User: An exposed phenylalanine sits on a strand of the target, the endoribonuclease YbeY from unclassified Elusimicrobiota. A 66-residue minibinder is designed to cover it.

Target: MKKKKITSQKIRVHKFNTSKEVPEELHNKIREIVFRTLKYERHNSGCELAVILTSDDEIQKLNSQYLDREAPTDILCFPYNEKGSIAGDIFISLDRAEEQAEEYGNTFKQEILFLVIHGVLHLLDWRDDTESSRRKMLRRQEEILNDFIT

Starting binder: MVDEIIKKLLKMSPKEVQEELNKMSKKEVKEVADRLLDLDYEVEDKKEKEDVQTFFFIAFGRFRSL

Predicted starting complex, target first:
Amino acid sequence: MKKKKITSQKIRVHKFNTSKEVPEELHNKIREIVFRTLKYERHNSGCELAVILTSDDEIQKLNSQYLDREAPTDILCFPYNEKGSIAGDIFISLDRAEEQAEEYGNTFKQEILFLVIHGVLHLLDWRDDTESSRRKMLRRQEEILNDFIT
Amino acid sequence: MVDEIIKKLLKMSPKEVQEELNKMSKKEVKEVADRLLDLDYEVEDKKEKEDVQTFFFIAFGRFRSL
């Protein structure tokens, strides 16, 4: 297989195996915020990403096969480690996003976008495994989301 | 070539799909998973979309295991 030089961005967004409503406008906003996060982080090389919005059931199946850490069950990230570019898949539970939106007083759309930013930052090697790194990551997520919606 | 494989898979049960994917290399399974993602954009029939989505998770699960 030829080694592909990724100089552009390919961002797939899908809703799989869930009955929750996700309008096409939100699909487009997810593509935009992925792009915006990469630019905010000064990653200009390229990417090949998929954001898959799905159910708790599908996340749990994937998570039970991947016991590496106490990562939240609301999002799973699978990097493919391409040199000079970012490649990976981000799986988000819409069930958890809805529950967390209610808990935090956010809209459903805002919570999904926040999780998408979180996933992209993880693919860019941001960590949240200490209180300090978690606070830094959350602050950056808030900055990016606020920049996106204003 | 991948499209011919996908056509065959879409006529199979989930169990049969798993058995066929188990015969493939990691690279081939990834190509199938990626094609199923793109196919989701192309199909409009609800039943066909459900099959595409189910088969994607089967392929992705197999890909992870390799």

How does it sit?

Model: All structures and binding changes here are computed predictions, not observations. The binder's helices 3 and 4 lie across that phenylalanine, target F16, and reach toward target F78, Y80 and F91. Each trial changes the template, the best binder so far.

User: Would L37E with F63S leave binding unaffected?

Model: No, predicted binding drops sharply, and no reliable pose emerges. Binder L37 rested on target R12, H14 and F16, and binder F63 on target Y80. Polar replacements probably cover these surfaces poorly, though either change could be responsible.

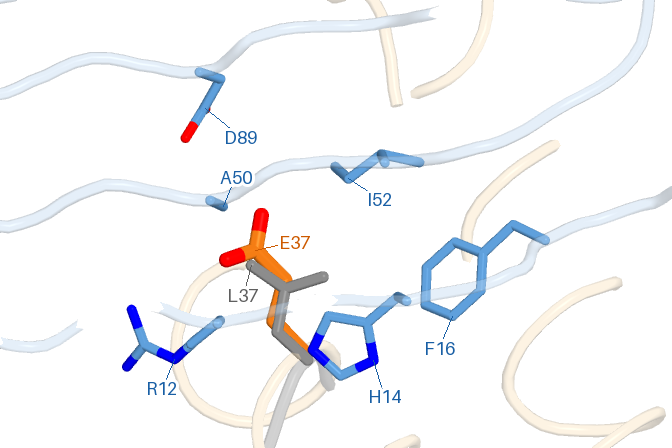
L37E laid onto the earlier pose near target R12, H14 and F16, with the old side chain gray, the new one orange and target residues blue. Throughout, dashed lines are the polar contacts of just the one model drawn; the text follows the consensus of the predictions, so the two can differ.

User: Does F57R enhance affinity over the template?

Model: Yes, predicted affinity is enhanced, and this becomes the template. The helix 4 phenylalanine lay against target F16, N17, E58 and F91. In a shifted pose, arginine forms a salt bridge with target E58, while binder K30 gains one with target D89. These pairings plausibly outweigh the arginine's closeness to positively charged target K61.

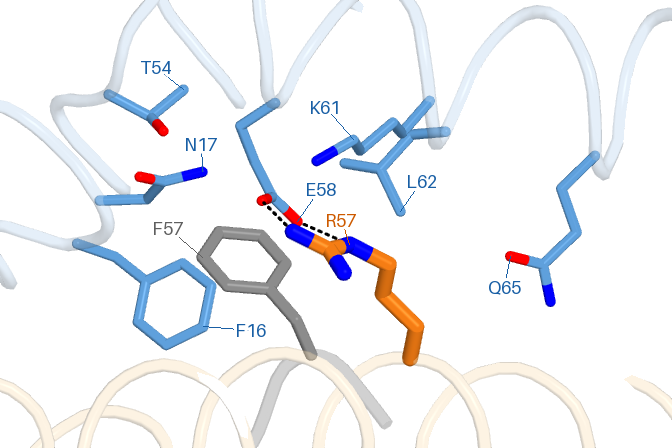
F57R with target F16, E58 and K61.

User: After D38E, D40E and Q53H, does the binder hold more or less avidly?

Model: Much less avidly, the prediction says. The old residues met target H14, F16 and N17. The binder now settles elsewhere, with E40 and H53 meeting target R134, so these contacts say little about the original site.

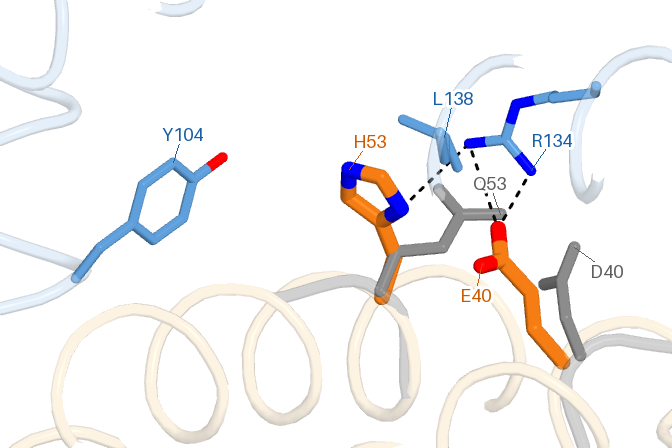
Q53H and D40E near target R134 and L138, with the old binder laid onto the new pose.

User: Is binding indifferent to Y41F, R57K and F60L?

Model: No, it is predicted to fall steeply, with no dependable pose. Binder Y41 loses the hydroxyl that could bond to the target backbone at N17 and T18, lysine shortens the reach toward target E58, and leucine removes a ring from target F78 and F91. Their effects cannot be separated.

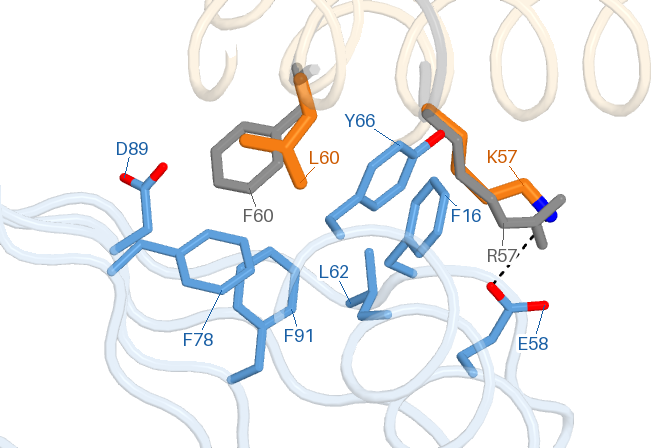
R57K and F60L with target E58, F78 and F91.

User: Does the K15E, R64Q variant show higher affinity?

Model: Yes, its computed affinity is higher, and both changes enter the template. Binder R64 touched target F78 and bonded to the backbone of P79. Glutamine nestles against target Y66 and F78 and hydrogen-bonds to Y80. That fit may explain the gain, but K15E, in helix 2 without lasting target contact, is not tested separately.

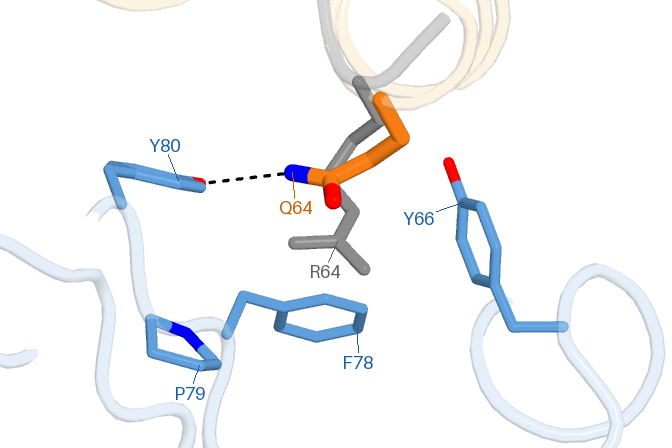
R64Q with target Y66, F78, P79 and Y80.

User: Do D40E, Q53H and F55T tighten or loosen the hold?

Model: They loosen it greatly in the prediction, leaving no credible pose. Binder D40 and Q53 both met target F16 and N17, while binder F55 had no regular partner. Crowding there or disturbed helix packing are possible causes.

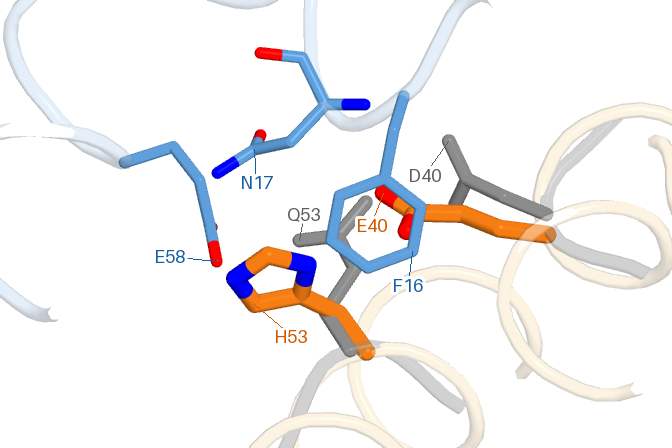
Q53H and D40E laid onto the earlier pose near target F16 and N17.

User: Would D38E alone leave binding unaffected?

Model: Yes, predicted binding is essentially unaffected, and the template keeps D38. Its hydrogen bond to target H14 gives way to simple packing, so that bond seems dispensable.

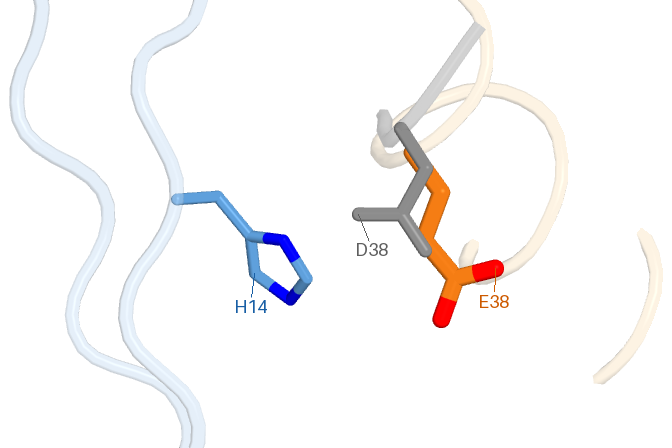
D38E with target H14.

User: Is affinity enhanced by F56Y, R57Q and Q64M?

Model: No, modelled affinity is greatly diminished. Binder Y56 still lies on target F16 and F91, but Q57 trades the salt bridge to target E58 for a neutral hydrogen bond, and M64 touches target Y80 without bonding. Weaker polar pairing may be the cost, though no change is isolated.

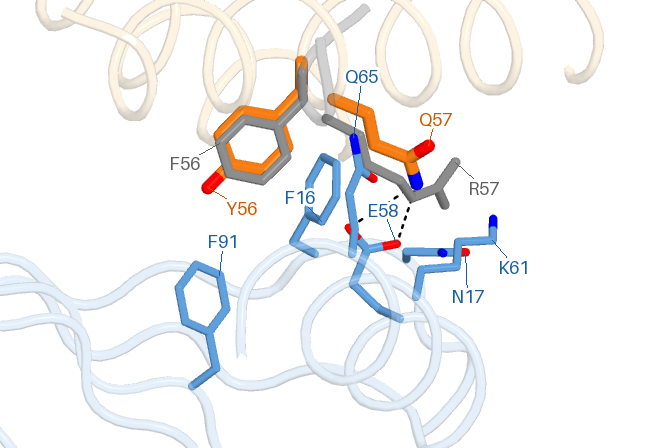
R57Q and F56Y with target F16, E58 and F91.

User: After Q53M, is binding more or less avid?

Model: Less avid, by the prediction. Methionine touches target F16 and N17 just as glutamine did, so the contacts do not explain it. An amide may simply suit the polar N17 better.

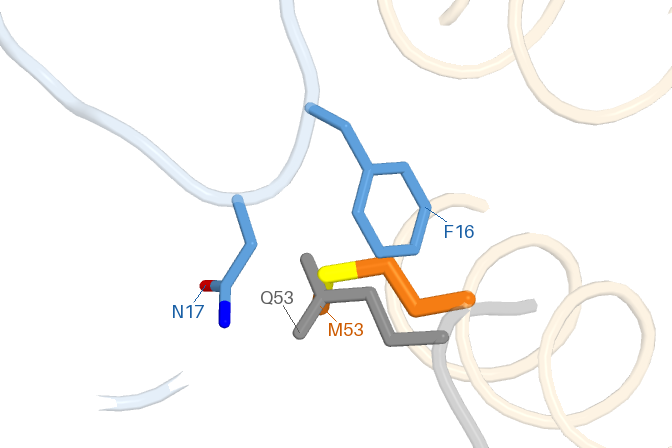
Q53M with target F16 and N17.

User: Would L37S, Q53N and F63I make no difference?

Model: No, expected binding drops heavily, and the pose becomes uncertain. All these side chains shrink, probably leaving gaps: binder L37 covered target H14, F16 and I52, Q53 met target F16 and N17, and F63 met target Y80.

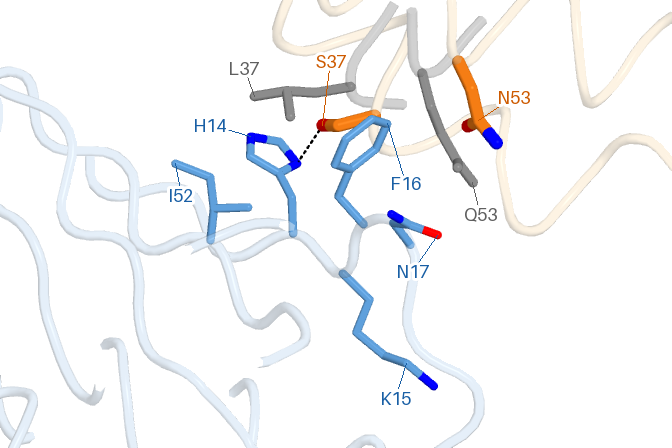
L37S and Q53N with target H14, F16, N17 and I52.

User: Does L36W with D40S improve affinity?

Model: No, predicted affinity is far lower. Binder L36 grazed target F16, and tryptophan finds no lasting contact. Serine loses D40's bond to the backbone of target N17 and hardly reaches F16. Either that loss or the added bulk could be responsible.

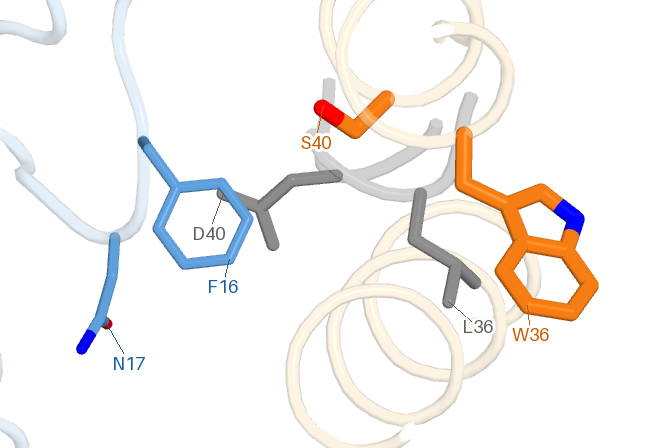
D40S and L36W with target F16 and N17.

User: Does V29I make binding more or less avid?

Model: Apparently neither, as predicted binding looks unchanged. Neither side chain at this helix 3 position stays in touch with the target, and the template keeps valine.

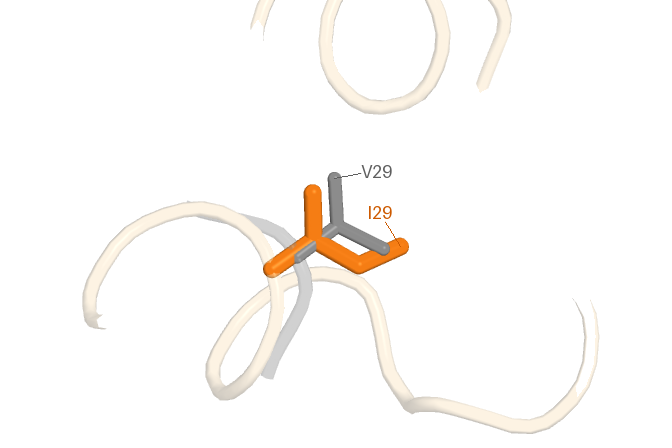
V29I, with no target residue close enough to be drawn.

User: Would L37I, D40E and Y41P leave binding as it is?

Model: No, predicted binding rises, and all three join the template. Binder I37 keeps target H14 and F16 but releases I52, E40 preserves the aspartate's contacts, and P41 only brushes target K15, where tyrosine packed. Binder D38 gains a salt bridge with target R12, and Q53 a hydrogen bond to target N17. Proline may reshape the end of helix 3, but the credit cannot be assigned.

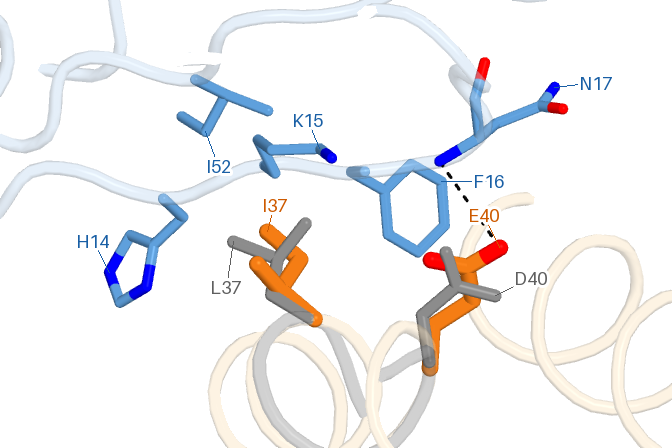
L37I and D40E with target H14, F16, N17 and I52.

User: Does the I37N variant have enhanced affinity?

Model: No, computed affinity is sharply diminished. Asparagine touches target F16 and I52 but leaves H14. Burying an amide against this largely nonpolar patch is probably costly.

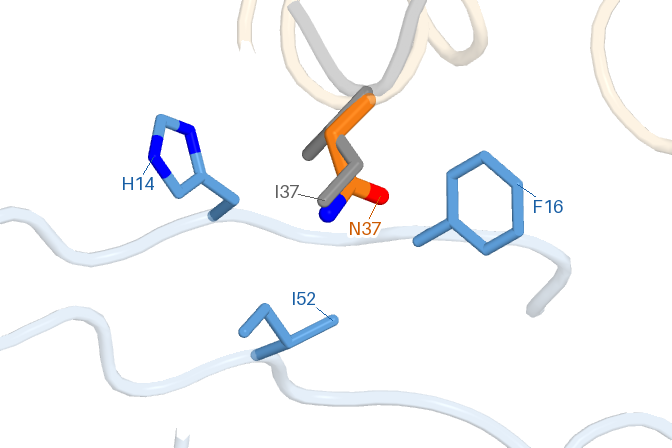
I37N with target H14, F16 and I52.

User: After R57K and Q64S, does the binder hold more or less avidly?

Model: Far less avidly in the prediction, with no trustworthy pose. Lysine keeps the charge but lacks arginine's broad bonding group for target E58. Serine is probably too short to span target Y66, F78 and Y80. Either could matter.

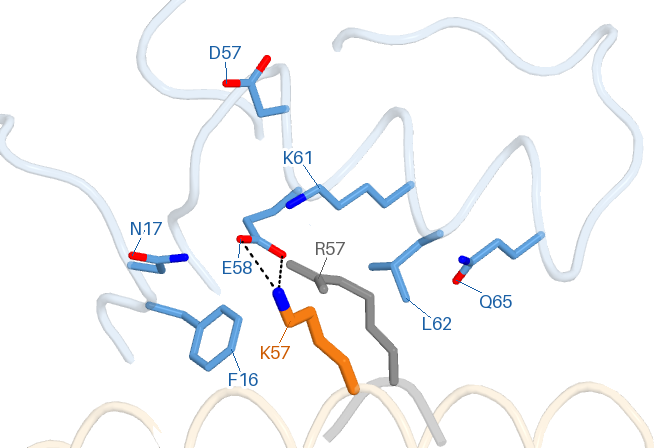
R57K with target E58, K61 and Q65.

User: Is binding unaffected by D38E, F60Y and F63E?

Model: No, it is predicted to drop. Binder Y60 hydrogen-bonds to target D89 but leaves L62, while binder K30 loses its salt bridge to D89, perhaps through competition. Binder E63 scarcely reaches target Y80, and E38 gives up its bonds to target R12 and H14. D38E was neutral on an earlier template, which tentatively points to the aromatic changes.

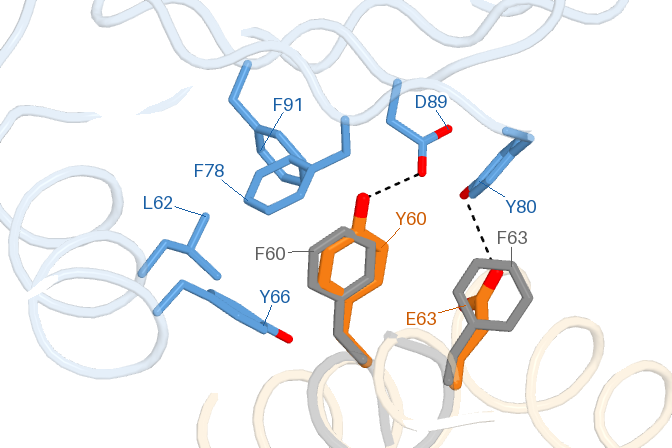
F60Y and F63E with target L62, Y80 and D89.

User: Do I37T, E40H and F63R enhance affinity?

Model: No, predicted affinity is much reduced, and no convincing pose forms. The old residues covered target H14, F16 and Y80, and binder E40 bonded to the backbone of target N17. Poorer nonpolar cover is a plausible cause, though the changes are confounded.

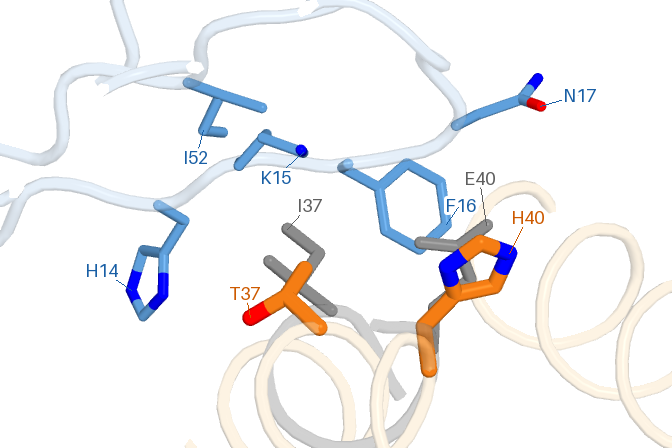
I37T and E40H with target H14, F16 and N17.

User: After I37L, is binding more or less avid?

Model: Neither, as modelled binding is comparable, and the template keeps isoleucine. Leucine covers target H14 and F16 and regains I52. This suggests the earlier gain owed more to D40E or Y41P than to L37I.

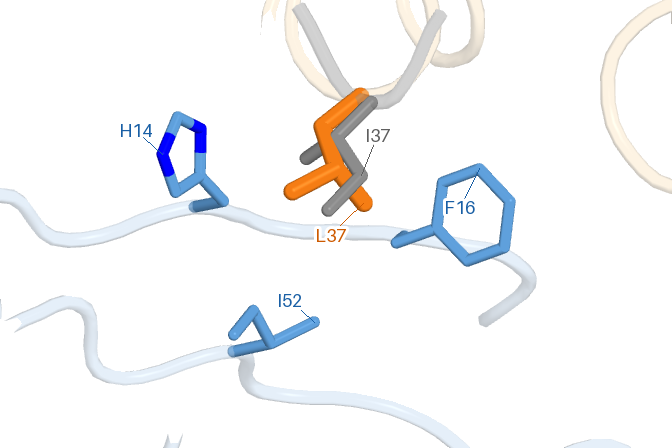
I37L with target H14, F16 and I52.

User: Which design is best overall?

Model: The one carrying K15E, L37I, D40E, Y41P, F57R and R64Q. It is predicted to bind far better than the start, with a confidently modelled interface.

Final binder: MVDEIIKKLLKMSPEEVQEELNKMSKKEVKEVADRLIDLEPEVEDKKEKEDVQTFFRIAFGRFQSL

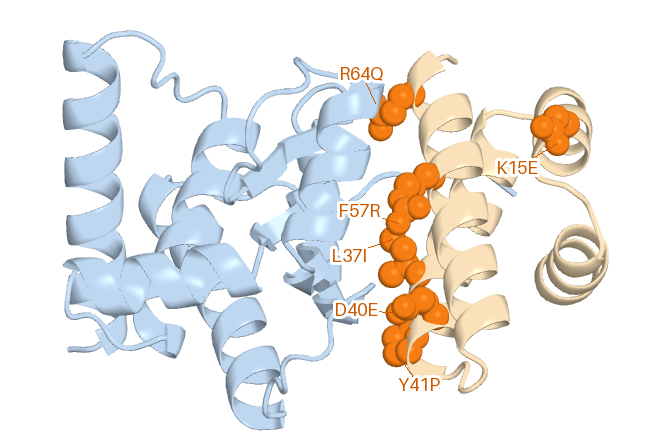
The final complex, with the target pale blue, the binder pale orange and side chains that differ from the start as orange spheres.

User: What does this target want from a binder?

Model: The predictions favor a nonpolar core with polar partners around it. Binder position 37 needs leucine or isoleucine over target H14 and F16. Phenylalanines at binder 56, 60 and 63 cover target F16, F91, F78 and Y80, though none is tested alone.

Around them, the predictions favor binder R57 for target E58 and Q53 for target N17. With less certainty, they favor binder Q64 among target Y66, F78 and Y80, an acid at binder 40 by the backbone of target N17, and binder K30 paired with target D89. Binder 38 accepts either acid.

They disfavor a polar residue at binder 37 and methionine at 53. Replacing R57 or F63, or shrinking Q64, also fares poorly, though only in combination with other changes.